Shaping an antibody against ubiquitin-related modifier 1

We start with an antibody Fv that rests on its target through the three heavy-chain CDR loops, with the light chain standing clear. The target is a ubiquitin-related modifier 1 homolog from Euphyllophyta. All structures and binding effects here are computed, and none has been tested by experiment.

The target sequence: MQLTLEFGGGLELLCDSVKSHNINVDPQDGEKQLTMKNLLSWVRTNVIKERPEMFMKGDSVRPGVLVLVNDTDWELSGQLETVLEEKDNVVFISTLHGG

The starting design: VH: EVQLVESGGGLVQPGGSLRLSCAASGFKFRYYVMNWVRQAPGKGLEWVGEIKNKIAGYTTHYAESVKGRFTISRDDSKNSLYLQMNSLKTEDTAVYYCARLIVIPLPDDSGQRIFDPWGQGTTVTVSS VL: DIVMTQTPLSLSVTPGQPASISCKSSQSLVDEDGGRNLNWVLQKPGQSPQRLIYEVSNRASGVPDRFSGSGSGTDFTLKISRVEAEDVGVYYCMQTKGLITFGQGTKLEIK

Numbering is sequential along each chain. Antibody residues are labelled heavy or light, and unlabelled residues belong to the target. In CDR-H1, heavy K28 and heavy R30 form salt bridges with D71, while two tyrosines cover largely nonpolar surface. In CDR-H3, heavy V103 pairs its backbone with that of G9, heavy P105 nestles against L14 and M54, and heavy D109 meets the opposite charge of K57.

Our first design combines heavy Y31->S, heavy Y32->L and light S61->H. The first tyrosine lies on L66, L68 and I93, the second hydrogen-bonds to the G9 backbone, and the serine has no steady partner. Predicted affinity is far lower. No reliable pose emerges, so we can only suspect that removing both rings costs too much packing.

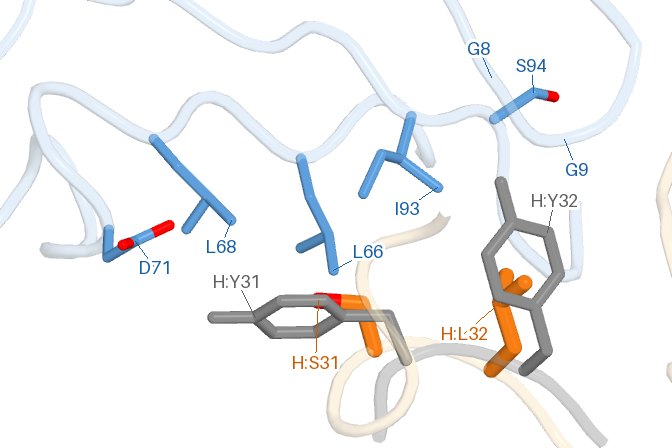
Heavy Y31->S and heavy Y32->L near G9, L66 and I93, with old side chains gray, new ones orange and target residues blue. Only one of the repeated predictions is pictured each time, with dashes for its possible hydrogen bonds; the text goes by what most predictions agree on, which may be fewer bonds.

Again from the start, we try heavy Y32->S, heavy A56->R and light K97->Y. Only the tyrosine has regular contacts, with G9 and I93. This is a much poorer predicted binder, and its placement is uncertain. Both designs so far remove heavy Y32, which suggests that it matters without isolating it.

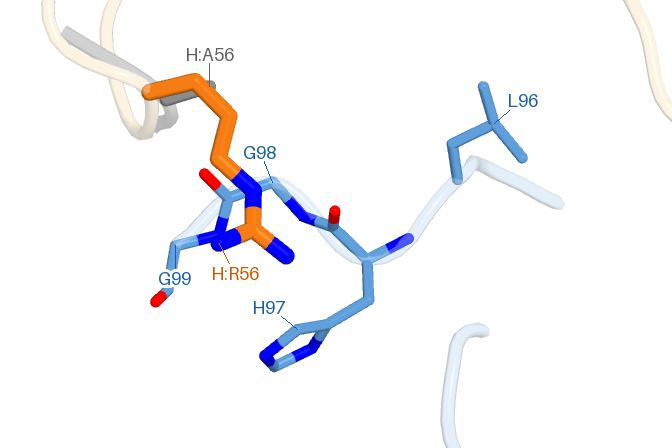
Heavy A56->R, laid onto the earlier pose, near L96 and H97.

Next come heavy Y31->H, heavy L106->F and light I100->P. The tyrosine covers the patch around I93, the leucine grazes M54, and the isoleucine makes no lasting contact. The design scores below the start. Without a dependable pose, the cause stays open.

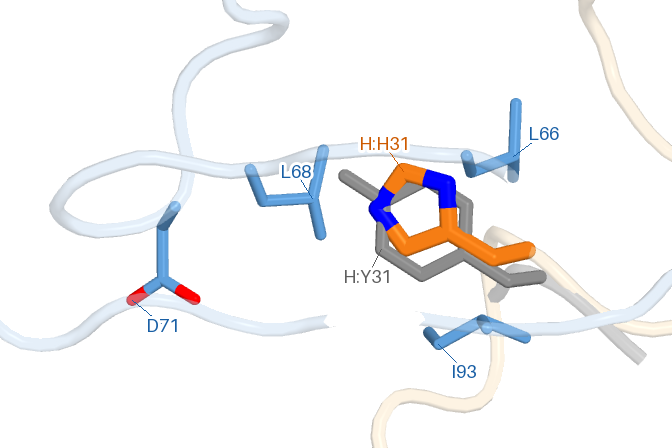
Heavy Y31->H beside L66, L68, D71 and I93.

Now heavy Y31->H comes with heavy I102->L and heavy G111->Q. The isoleucine rests on G9, and the glycine has no steady contact. The modelled interaction gets stronger, making this the running best. In a shifted pose, heavy H31 keeps I93, heavy L102 meets G10 and L13, and heavy Q111 hydrogen-bonds to the backbone of T95 and H97. That hold on the target's tail may outweigh the salt bridge lost by heavy K28, though the three mutations share the credit.

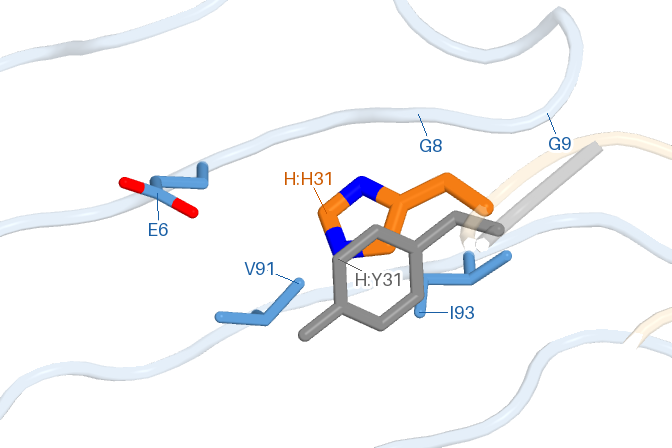
Heavy Y31->H near V91 and I93, with the old binder laid onto the new pose.

On that background we add heavy I55->V and heavy A56->L. The isoleucine lies against L66 and L68, while the alanine just reaches T95. Predicted affinity is higher, and both mutations stay. The valine only brushes L66, but the leucine reaches L96, plausibly burying more hydrophobic surface. Heavy R30 also regains its salt bridge with D71.

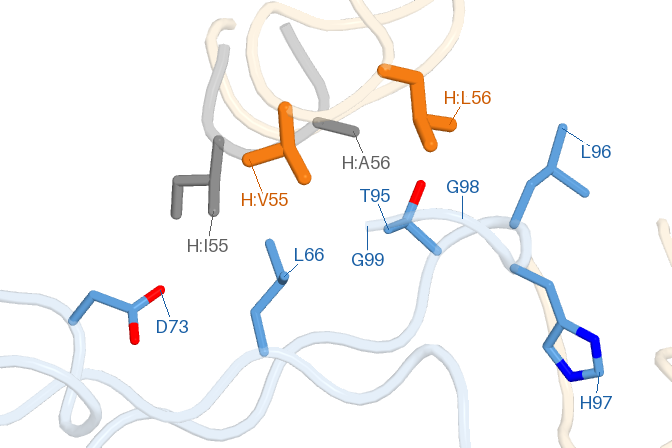
Heavy I55->V and heavy A56->L near L66, T95 and L96.

What about two reversions, heavy L56->A and heavy L102->I? The first leucine contacts L96, the second G9 and G10. This design scores far below the running best. Isoleucine keeps both glycine contacts, whereas alanine loses touch with the target, so the missing bulk at heavy position 56 is the likelier cause.

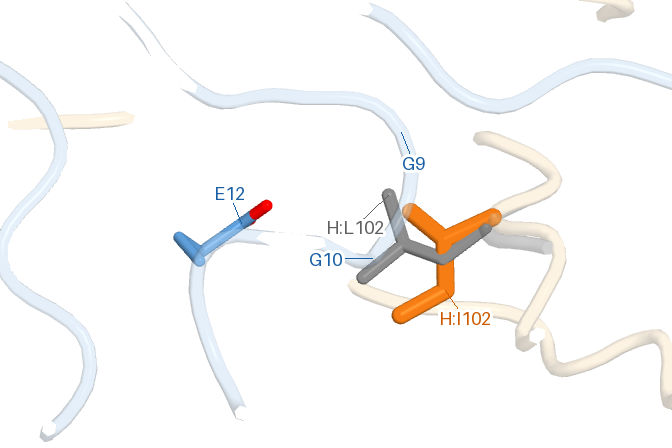
Heavy L102->I beside G9, G10 and E12.

The next design replaces three residues through heavy K28->F, heavy L101->E and light D33->H. The lysine now pairs with E6 and touches V91, the leucine sits on L96, and the aspartate has no regular partner. We get a better predicted binder and carry all three forward. The pose moves again, laying the phenylalanine across E6, K19 and S20, while heavy R30 and heavy H31 take over the polar contacts with E6. The other two new residues only skim the tail, so the rearranged CDR-H1 may explain the gain.

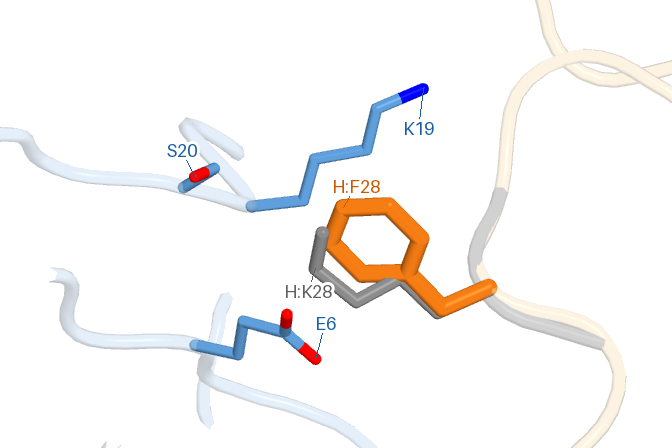
Heavy K28->F near E6, K19 and S20, with the old binder laid onto the new pose.

We then restore two starting residues with heavy H31->Y and heavy Q111->G. The histidine bonds to E6 and touches V91 and I93, and the glutamine holds the tail's backbone. The modelled interaction gets weaker. Tyrosine preserves the histidine's contacts, but glycine has no side-chain amide to bond with T95 and H97, which probably accounts for the loss.

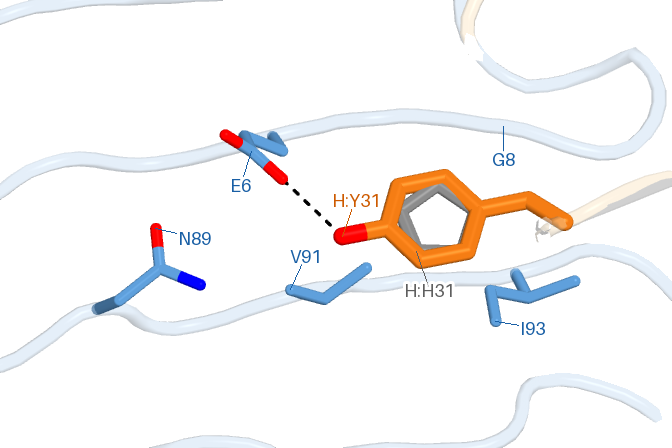
Heavy H31->Y beside E6, V91 and I93.

Consider heavy S110->F alone, where the serine's backbone hydrogen-bonds to R62. Predicted affinity is essentially unchanged, and we keep the serine. The bond survives and the ring finds no new partner, as we might expect where the main chain does the work.

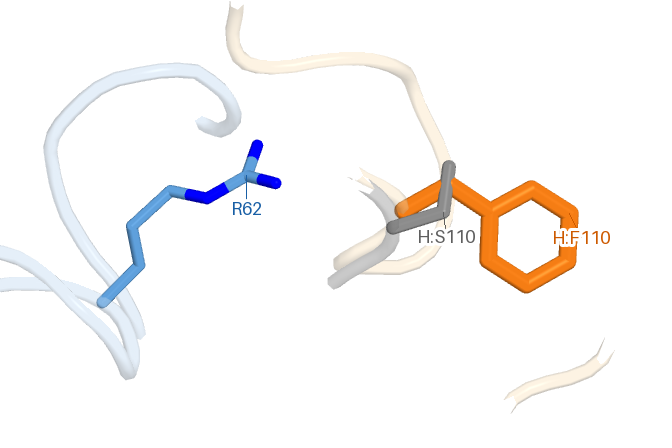
Heavy S110->F next to R62.

Another design joins heavy G26->L, heavy Y32->W and heavy S110->G. The glycine and serine bond through their backbones to K19 and R62 respectively, while the tyrosine lies over G8 and G9 and hydrogen-bonds to E12. The result is a far poorer predicted binder, with no trustworthy pose. Tryptophan is larger and lacks the hydroxyl, so it may fit badly, but exchanging glycines could also disturb the loops.

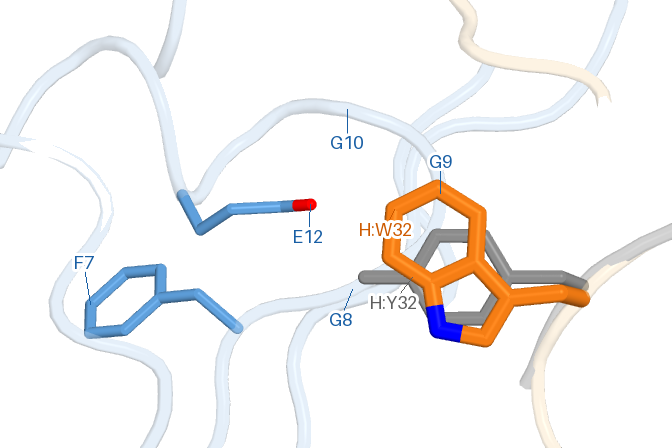
Heavy Y32->W, laid onto the earlier pose, near G8, G9 and E12.

Now take heavy V103->Q by itself. The valine makes backbone hydrogen bonds with G9 and S94 and fits against S94, T95 and L96. Predicted affinity is much lower. Glutamine retains those bonds and even adds one to the L96 backbone, but packing against S94 disappears, and heavy Q111 loses its bond to H97. A long polar side chain seems to unsettle a site suited to a compact nonpolar one.

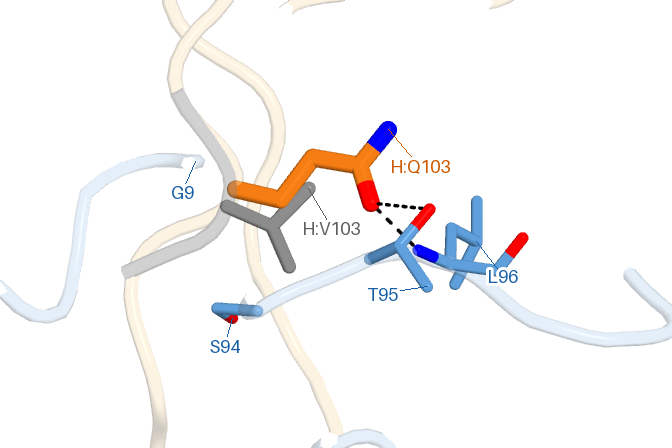
Heavy V103->Q among G9, S94, T95 and L96.

The same valine changes in heavy V103->I, accompanied by heavy G26->Q and heavy D109->G. The glycine bonds to K19, and the aspartate touches P63 and forms the salt bridge with K57. This scores below the running best. Isoleucine and glutamine preserve their predecessors' contacts, while the new glycine trades the salt bridge for a backbone bond to R62. The lost charge pair is the natural suspect.

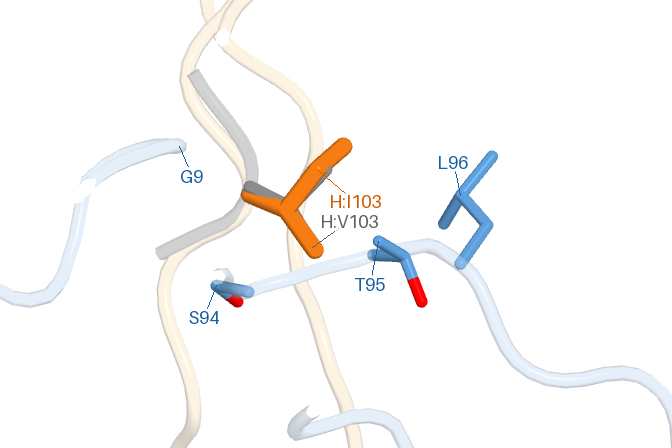
Heavy V103->I among G9, S94, T95 and L96.

In CDR-H2, heavy N53->L replaces an asparagine that hardly reaches I93. The modelled interaction gets stronger, and this becomes the running best. Leucine settles onto I93, and heavy L56 takes over the L66 contact from heavy V55. Here a single mutation earns the credit, probably because it matches a hydrophobic side chain to a hydrophobic surface.

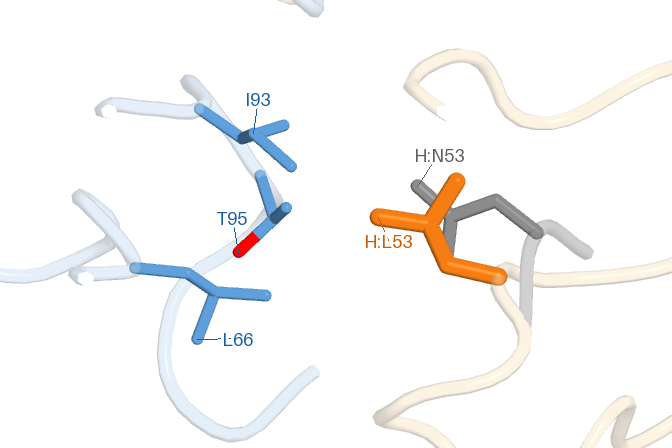
Heavy N53->L near L66, I93 and T95.

From there, heavy F28->Y adds a hydroxyl to the ring lying on E6, K19 and S20. The design scores about level with the running best, so phenylalanine stays. Tyrosine touches the same residues, suggesting that the ring is what counts.

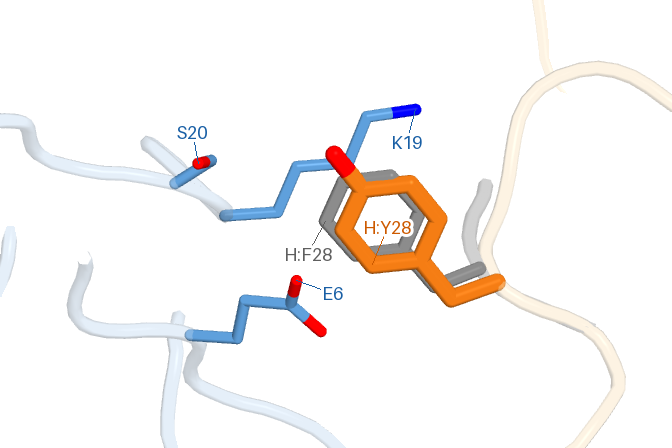
Heavy F28->Y against E6, K19 and S20.

We turn to heavy K52->Y, heavy L106->M and light H33->N. The lysine grazes G99, the leucine's backbone bonds to R62, and the histidine by now rests against H97 and hydrogen-bonds to it. Predicted affinity is lower. Methionine keeps the backbone bond, but neither tyrosine nor asparagine holds a contact, and heavy D109 loses its packing against K57 and P63. Losing the H97 contact may contribute, although we cannot separate the mutations.

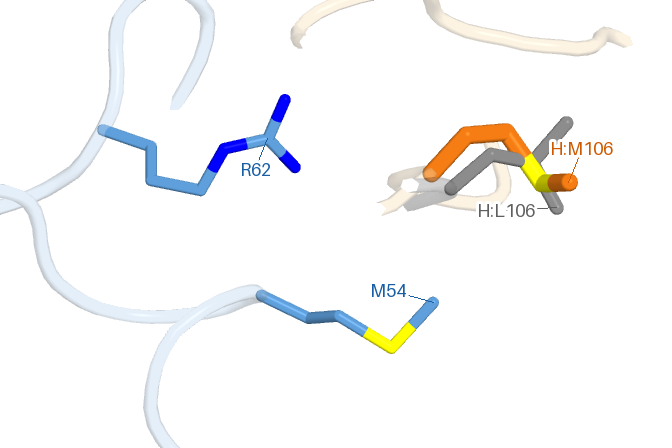
Heavy L106->M near M54 and R62.

The best design overall is therefore the one that introduced heavy N53->L, a far better predicted binder than the start, with a confidently modelled interface. It also carries heavy K28->F, heavy Y31->H, heavy I55->V, heavy A56->L, heavy L101->E, heavy I102->L, heavy G111->Q and light D33->H.

Its sequence: VH: EVQLVESGGGLVQPGGSLRLSCAASGFFFRHYVMNWVRQAPGKGLEWVGEIKLKVLGYTTHYAESVKGRFTISRDDSKNSLYLQMNSLKTEDTAVYYCARELVIPLPDDSQQRIFDPWGQGTTVTVSS VL: DIVMTQTPLSLSVTPGQPASISCKSSQSLVDEHGGRNLNWVLQKPGQSPQRLIYEVSNRASGVPDRFSGSGSGTDFTLKISRVEAEDVGVYYCMQTKGLITFGQGTKLEIK

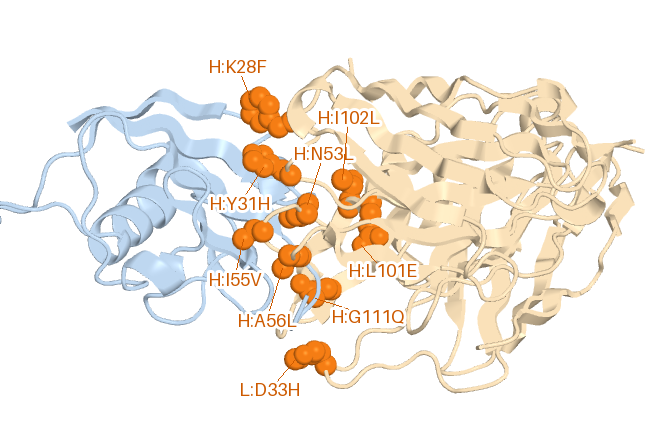
The whole final complex, with the target pale blue, the binder pale orange and side chains that differ from the start as orange spheres.

So what does this target want? The predictions favor leucines at heavy positions 53 and 56 for the hydrophobic surface around I93 and L66, and a compact nonpolar residue at heavy 103, with its backbone bonded to G9 and S94. In CDR-H1 they favor an aromatic ring at heavy 28, tyrosine at heavy 32, and polar partners for E6 at heavy 30 and 31. Around this core they appear to favor heavy Q111 for the tail's backbone, heavy D109 for K57 and light H33 for H97, though that evidence comes from combined mutations.

The predictions argue most directly against glutamine at heavy 103. More tentatively, they discourage replacing heavy Y32 or trimming the side chains at heavy 56, 109 and 111. Extra bulk at heavy 110, which contacts the target through its backbone, brings no predicted gain.